The target was a globin domain-containing protein from Gammaproteobacteria.

Target sequence: MNTVALFNDSFEKCLHGRYSTFFERFYRNFEQRQPEVRRMFQGTDVQRRYDMFEESILILVDYSANGTASENLERLATLHTSKGATPEMFDEWMDALIQTLREVDPQFDDNAEFAWRDILSTGLEYLKNSARVAIQKSS

Starting nanobody, numbered sequentially along the chain: QVQLQESGGGLVEAGGSLRLSCLGSGLNTNGGNTGWFRQAPGKEREFVASINGRSRSTNYADSVKGRFTISRDNAKNTVYLQMSSLKPEDTAVYYCAGRSSDLRVVWGQGTQVTVSS

Folding the sequences together gives this model.
Amino acid sequence: MNTVALFNDSFEKCLHGRYSTFFERFYRNFEQRQPEVRRMFQGTDVQRRYDMFEESILILVDYSANGTASENLERLATLHTSKGATPEMFDEWMDALIQTLREVDPQFDDNAEFAWRDILSTGLEYLKNSARVAIQKSS
Amino acid sequence: QVQLQESGGGLVEAGGSLRLSCLGSGLNTNGGNTGWFRQAPGKEREFVASINGRSRSTNYADSVKGRFTISRDNAKNTVYLQMSSLKPEDTAVYYCAGRSSDLRVVWGQGTQVTVSS
Repeated sequence: MNTVALFNDSFEKCLHGRYSTFFERFYRNFEQRQPEVRRMFQGTDVQRRYDMFEESILILVDYSANGTASENLERLATLHTSKGATPEMFDEWMDALIQTLREVDPQFDDNAEFAWRDILSTGLEYLKNSARVAIQKSS
Repeated sequence: QVQLQESGGGLVEAGGSLRLSCLGSGLNTNGGNTGWFRQAPGKEREFVASINGRSRSTNYADSVKGRFTISRDNAKNTVYLQMSSLKPEDTAVYYCAGRSSDLRVVWGQGTQVTVSS
């Protein structure tokens, strides 16, 4: 089974009709890995956080498909660097996402994990590089 | 059949080092990840590390961060896992995984790493 099919199957099972439950568990897992996340979203409405989470995944998938940074990906990068995001926080975001997928989908396996990491890795590296540049400028 | 071949496994004392190799003819190295997973006796296979063929982005499981380093040599079609500060809990069969040109997930046969206390 190819990586796109594995990703799409997991995405539909985990997020279709269950988005708020998935996000609540994801956010808890992410905060446990990176307590600073709570401060970064201080004052942001819960529904907006759900919308931002979904948008982030779709932006990263779009980058993987097109290979060119979109305006949306650039805005996502700028938003996170303005809030002090570090390359490590993006790694923890990915790890929390995988953790949550395994918790909510009993059929999520190592083929699916490979697929999700594969599809999202290039967009995450764009965000991580943006954070590295921002840190270097502030030193 | 499988076009990934792991090597470099063996018996090593705790605190020691090993370097695993994954030779990957036929892997899609232009944009796909190559990764290492491991399976300890009686456990499910778990993620260890990955490296992206285009961006060179790396990712590591928490249990190995700071101790393991993944790297690639495109000229040799090989991905390496440098393992340092090995612990008995690192004992497992280590599998290489990659993305083929038709986007399928491909697994190697595995190489045994045994860390004695």

All structures and binding effects described here were predicted by computation, and none was measured.

## Positions 99 and 105

Lysine in place of Arg99 and isoleucine in place of Val105, both in the binder's CDR3, improved predicted binding. Lys99 kept the arginine's salt bridge to target Asp118 and its packing against Thr3 and Phe114. Val105 had touched only target Phe114, whereas the larger isoleucine also reached Thr3 and Asn111. That fuller packing may explain the gain, although the swaps were not tested separately. The mutant became the running best.

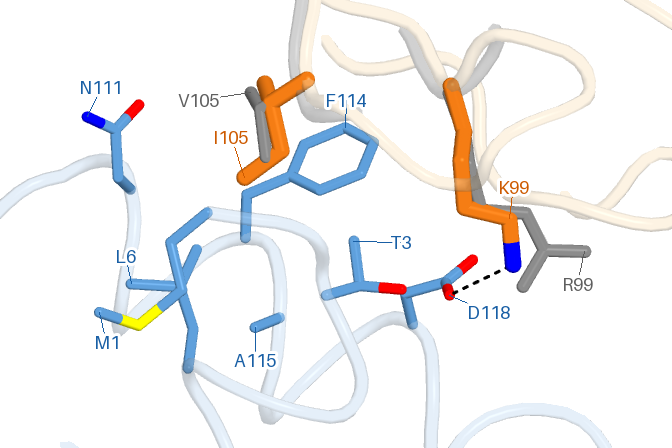
Lysine in place of Arg99 and isoleucine in place of Val105 near target Thr3, Asn111, Phe114 and Asp118, with old side chains gray, new ones orange and target residues blue. Each close-up shows one of several predicted models, with close polar atoms joined by dashes; the text goes by what most predictions agree on, which may be fewer bonds.

## Positions 32, 35 and 102

With tyrosine in place of Gly32 and isoleucine in place of Gly35 in CDR1, plus serine in place of Asp102 in CDR3, the mutant came out far behind in the prediction. The original residues had only grazed target Asp118, Phe114 and Asn2, respectively. No reliable complex was modelled. Bulky side chains may not have fitted where the glycines sat, but no single swap could be blamed.

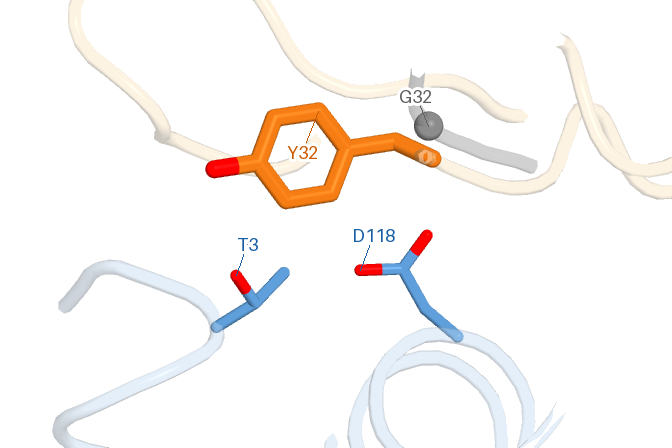
Tyrosine in place of Gly32, overlaid on the earlier pose near target Thr3 and Asp118.

## Positions 52 and 103

Predicted binding was greatly reduced by arginine in place of Asn52 in CDR2 together with phenylalanine in place of Leu103 in CDR3. Asn52 had hydrogen-bonded to target Ser121, while Leu103 had rested against target Asn2 and bonded backbone to backbone with Thr3. The mutant's placement was too uncertain to interpret. A long, charged arginine may have been a poor substitute for the compact asparagine.

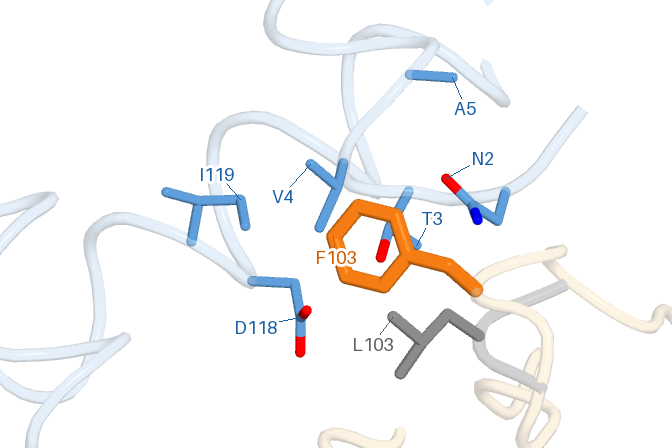
Phenylalanine in place of Leu103, overlaid on the earlier pose near target Asn2, Thr3 and Val4.

## Positions 98 and 103

A CDR3 mutant with proline in place of Gly98 and serine in place of Leu103 scored far below the running best in the prediction. It had no dependable binding orientation. Gly98 had made little contact with target Phe114, but proline restricts the backbone and might have distorted the loop, including the bond from position 103 to target Thr3. Serine's share in the loss was unknown.

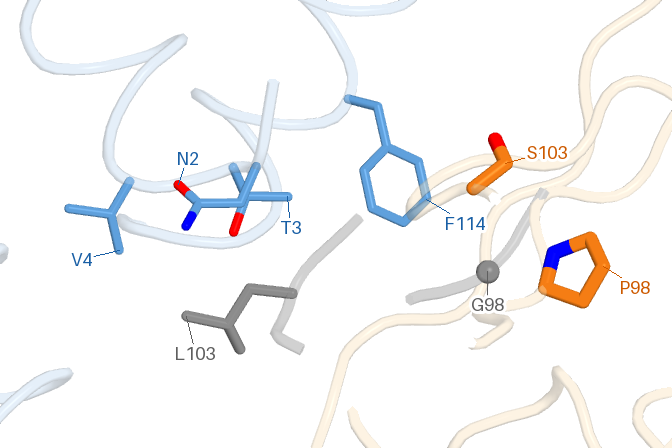
Proline in place of Gly98 and serine in place of Leu103, overlaid on the earlier pose near target Asn2, Thr3 and Phe114.

## Position 57

Glycine in place of Ser57 in CDR2 came out ahead in the prediction. The serine had packed against and hydrogen-bonded to target Glu125, which glycine scarcely reached. However, binder Arg54 and Ser55 gained packing against target Thr122. Removing the side chain perhaps let the loop settle better on this helix, outweighing the lost bond. Gly57 was carried forward.

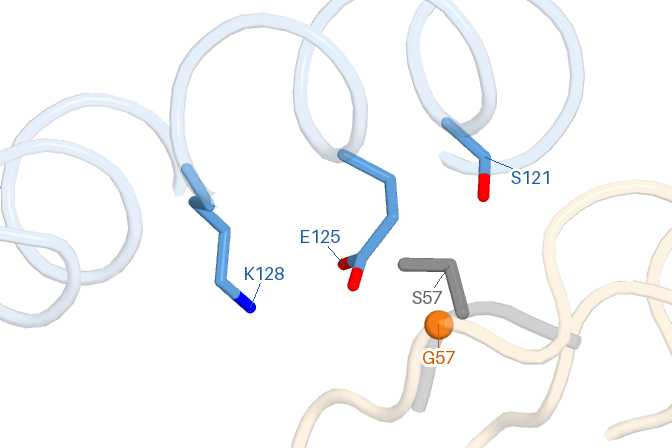
Glycine in place of Ser57 near target Ser121, Glu125 and Lys128.

## Positions 55, 57 and 102

Proline in place of Ser55 and histidine in place of Gly57 in CDR2, with threonine in place of Asp102 in CDR3, sharply reduced predicted binding. Ser55 had lain against target Thr122 and Glu125, while the other two positions had been marginal contacts. The model could not place this mutant with confidence. Stiffening CDR2 and restoring a side chain at 57 may have undone the loop's fit.

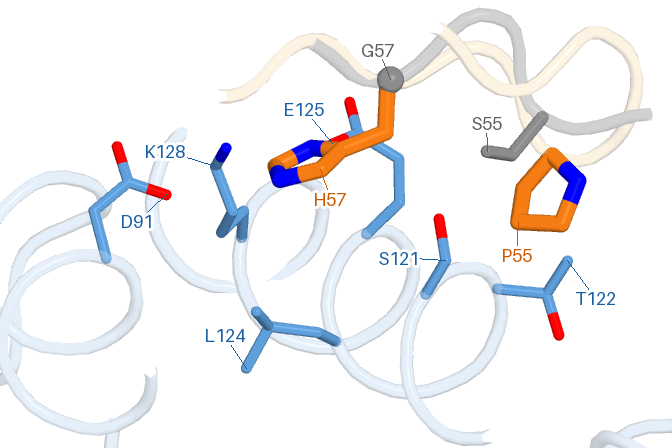
Proline in place of Ser55 and histidine in place of Gly57, overlaid on the earlier pose near target Thr122, Glu125 and Lys128.

## Position 58

Proline in place of Thr58 in CDR2 fell far behind in the prediction. The threonine had only brushed target Glu125 and Lys128, yet the mutant yielded no credible complex. Since proline lacks a backbone NH, a disturbance of the binder's own strand seemed likelier than a lost target contact.

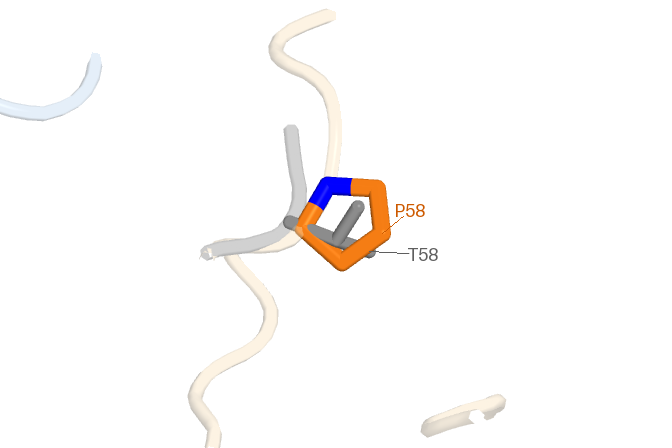
Proline in place of Thr58, overlaid on the earlier pose, with no target residue close enough to draw.

## Positions 32 and 59

Arginine in place of Gly32 in CDR1 and lysine in place of Asn59 in CDR2 together scored far below the running best in the prediction. Gly32 had been in slight contact with target Asp118, and Asn59 with target Asp91 and Arg117. Despite those nearby acids, the positively charged mutant found no well-defined pose. Crowding, or repulsion between Lys59 and target Arg117, may have contributed.

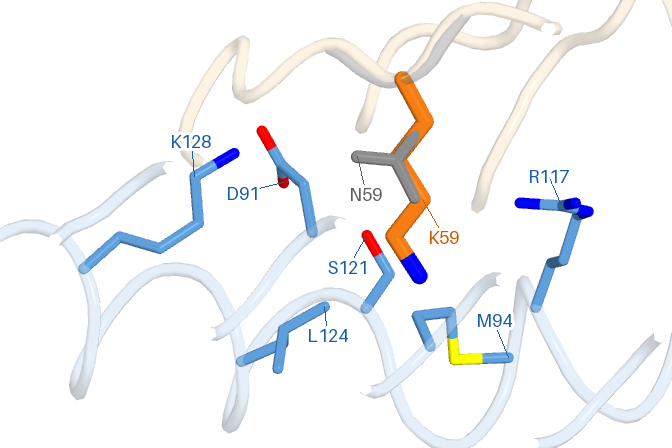
Lysine in place of Asn59, overlaid on the earlier pose near target Asp91, Arg117 and Lys128.

## Position 29

With isoleucine in place of Thr29 in CDR1, predicted binding dropped steeply. Neither residue held a steady contact with the target. Elsewhere, binder Asn33 gained a hydrogen bond to target Asp118 but lost its packing on Phe114, and binder Asn52 and Ser55 stopped packing against target Ser121 and Thr122, respectively. The effect appeared indirect, possibly through a change in loop shape.

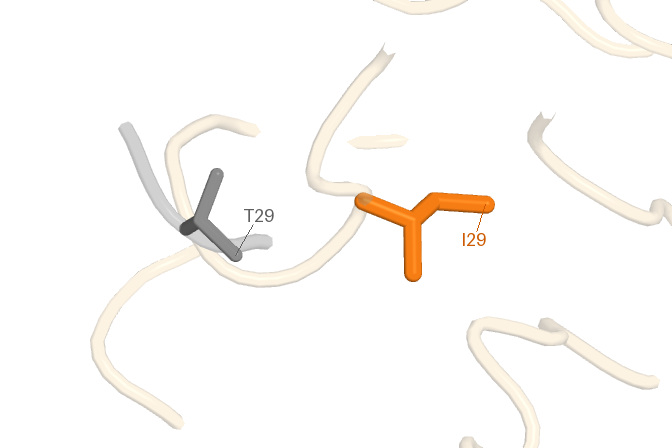
Isoleucine in place of Thr29, with the old binder overlaid on the new pose and no target residue close enough to draw.

## Positions 55 and 99

Histidine in place of Ser55 in CDR2 and glutamate in place of Lys99 in CDR3 reduced predicted binding. His55 kept the packing on target Thr122 and Glu125 and added a hydrogen bond to Ser121. Glu99 bonded to target Thr3, but replaced the salt bridge to Asp118 with a close approach of like charges. Binder Asn33 also lost its hydrogen bonds to target Ser121 and the Arg117 backbone. The charge reversal was the likeliest cause, though it was not isolated.

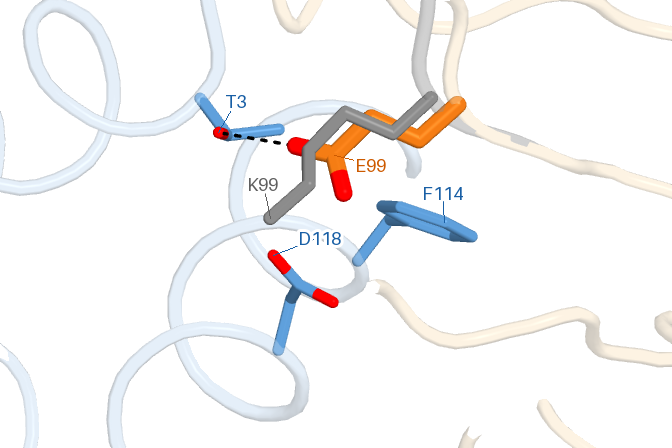
Glutamate in place of Lys99 near target Thr3, Phe114 and Asp118.

## Positions 33, 55 and 104

Isoleucine in place of Asn33 in CDR1, phenylalanine in place of Ser55 in CDR2 and asparagine in place of Arg104 in CDR3 put the mutant ahead in the prediction. Ile33 gave up the hydrogen bonds to target Ser121 and the Arg117 backbone, but packed against Phe114, Arg117 and Asp118 and kept its own backbone bond to Asp118. Phe55 extended the packing on target Thr122 and Glu125 to Tyr126. Asn104 lay against target Met1 and bonded to the backbone of Asn2, a residue the arginine had hardly touched.

Binder Asn52 and Arg54 also gained hydrogen bonds to target Thr122 and the Gly67 backbone, respectively, while binder Leu103 lost its packing on target Asn2. Broader nonpolar contact and the new bonds plausibly contributed, but the credit could not be divided. All three swaps entered the running best.

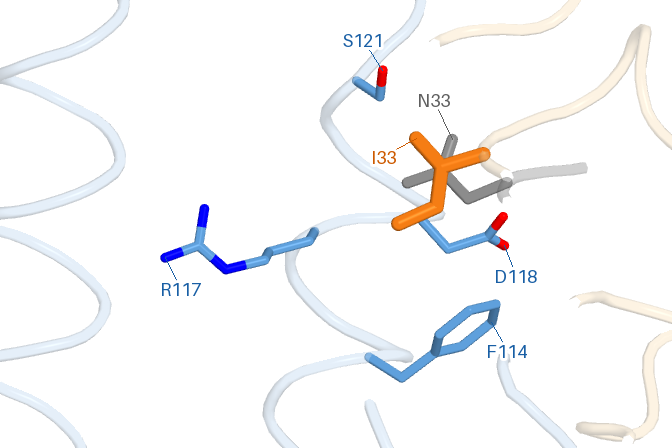
Isoleucine in place of Asn33 near target Phe114, Arg117, Asp118 and Ser121.

## Position 59

Valine in place of Asn59 in CDR2 greatly reduced predicted binding. In the running best, Asn59 hydrogen-bonded to target Asp91, which a valine side chain cannot do. Val59 made no lasting contact and the binder shifted. Its Phe37 lost contact with target Asp110, and its Asn52 and Arg54 lost interactions with target Thr122. The asparagine therefore seemed to help hold the overall orientation.

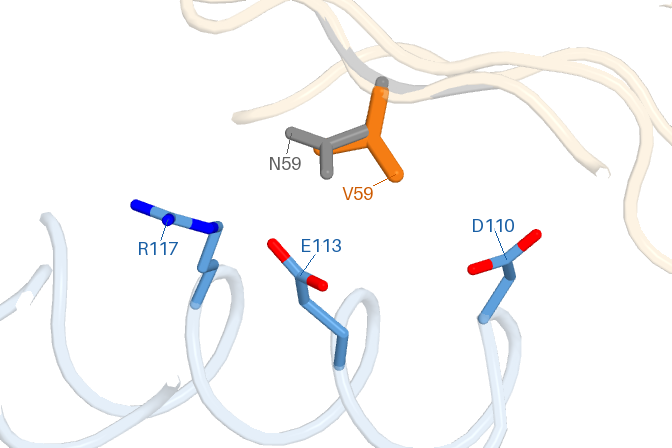
Valine in place of Asn59, with the old binder overlaid on the new pose near target Asp110, Glu113 and Arg117.

## Position 52

Histidine in place of Asn52 in CDR2 left predicted binding essentially unchanged. It kept the hydrogen bond to target Thr122 and the packing on Glu125, and packed against Ser121 instead of bonding to it. Binder Arg54 lost its contacts with target Gly67 and Thr122, and binder Phe55 its contact with target Tyr126. The ring's added packing may have offset these losses. Asn52 was retained.

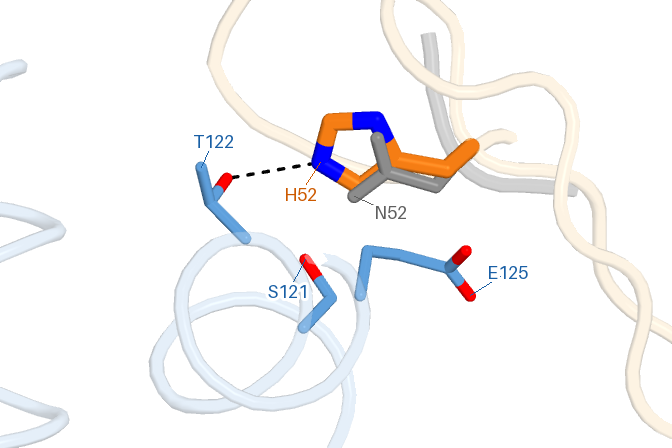
Histidine in place of Asn52 near target Ser121, Thr122 and Glu125.

## Positions 55 and 57

A CDR2 mutant with leucine in place of Phe55 and valine in place of Gly57 came out far behind in the prediction. Leu55 still touched target Glu125 but missed Thr122 and Tyr126. Val57 packed on target Glu125, and binder Arg54 lost its bond to the target's Gly67 backbone. Both the loss of the aromatic ring and the added bulk at 57 could have loosened the loop's fit.

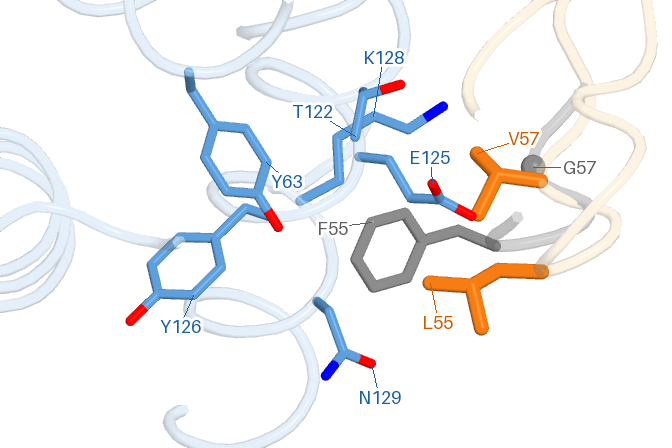
Leucine in place of Phe55 and valine in place of Gly57 near target Thr122, Glu125 and Tyr126.

## Positions 57, 59 and 105

Arginine in place of Gly57 and tyrosine in place of Asn59 in CDR2, with tryptophan in place of Ile105 in CDR3, scored far below the running best in the prediction. No trustworthy complex emerged. The swaps filled the space beside target Glu125, removed the asparagine that bonded to Asp91, and enlarged a side chain already nestled among target Thr3, Leu6, Asn111 and Phe114. Any of these could have been responsible.

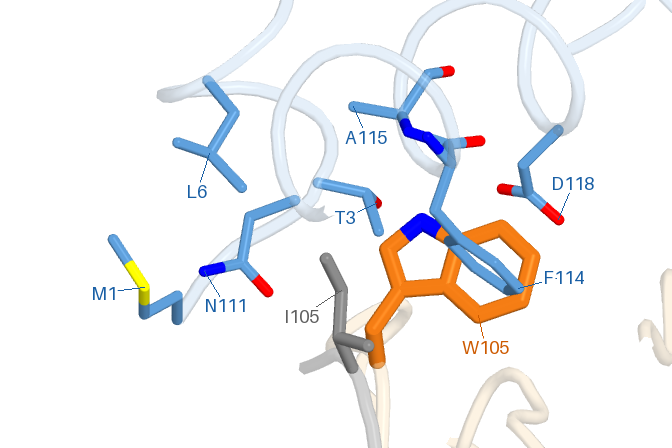
Tryptophan in place of Ile105, overlaid on the earlier pose near target Thr3, Leu6, Asn111 and Phe114.

## Positions 54, 98 and 103

Histidine in place of Arg54 in CDR2, with serine in place of Gly98 and tyrosine in place of Leu103 in CDR3, came out about level in the prediction. His54 lost the arginine's packing on target Thr122 and its hydrogen bonds to Tyr63 and the Gly67 backbone. Ser98 remained at the fringe of target Phe114. Tyr103 preserved the backbone bonding to target Thr3, which probably explained why a different side chain was tolerated. The contacts did not show why losing Arg54 carried no net cost. The running best was kept.

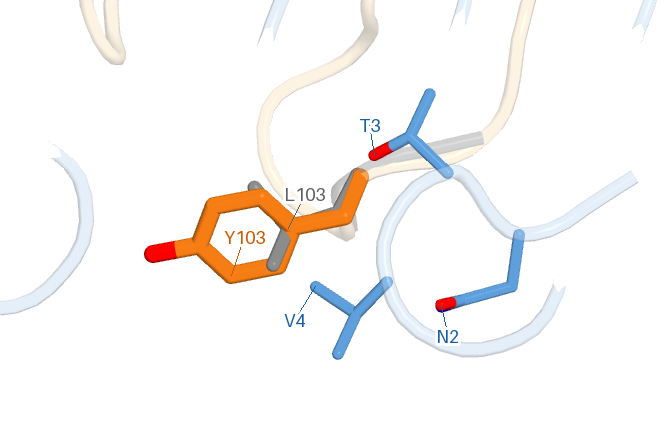
Tyrosine in place of Leu103 near target Asn2, Thr3 and Val4.

## The final design

The best design overall carried Ile33, Phe55, Gly57, Lys99, Asn104 and Ile105. It scored far above the starting nanobody in the prediction, and its interface was modelled with confidence.

Final sequence: QVQLQESGGGLVEAGGSLRLSCLGSGLNTNGGITGWFRQAPGKEREFVASINGRFRGTNYADSVKGRFTISRDNAKNTVYLQMSSLKPEDTAVYYCAGKSSDLNIVWGQGTQVTVSS

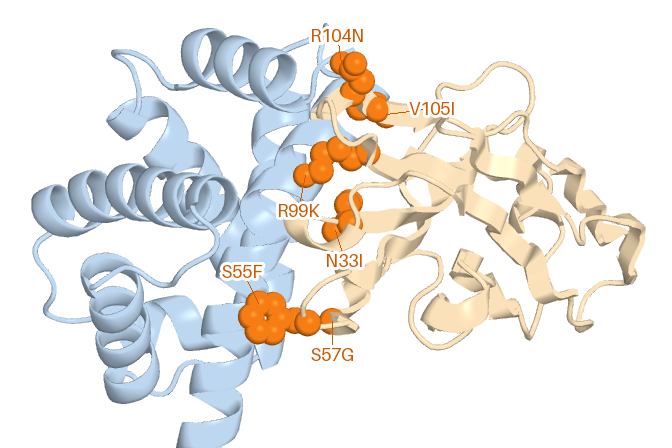
The whole final complex, with the target pale blue, the binder pale orange and side chains that differ from the start as orange spheres.

## What the predictions favored

The predictions favored nonpolar packing around target Phe114, supplied by binder Ile33, Phe37, Ala97 and Ile105, and a positive side chain at binder position 99 facing target Asp118. At the target's N-terminus, binder residues 102 to 105 bonded largely through their backbone, with asparagine at 104 and some latitude at 103. In CDR2, the preferred arrangement was a compact polar residue at 52 facing target Ser121 and Thr122, phenylalanine at 55 reaching target Tyr126, glycine at 57, and asparagine at 59 bonded to target Asp91.

The binder's framework, never varied, completed the modelled interface. Its Phe47 and Trp107 packed along the target helix from Asp110 to Arg117, while its Arg45, Asp62 and Lys65 formed salt bridges with target Asp110, Arg33 and the Glu92/Asp95 pair, respectively.

The clearest swaps to avoid were isoleucine at binder position 29, proline at 58 and valine at 59, each of which greatly reduced predicted binding alone. Evidence from combined swaps also argued against a negative charge at 99, proline at 55 or 98, and bulky side chains in place of glycines 32, 35 and 57.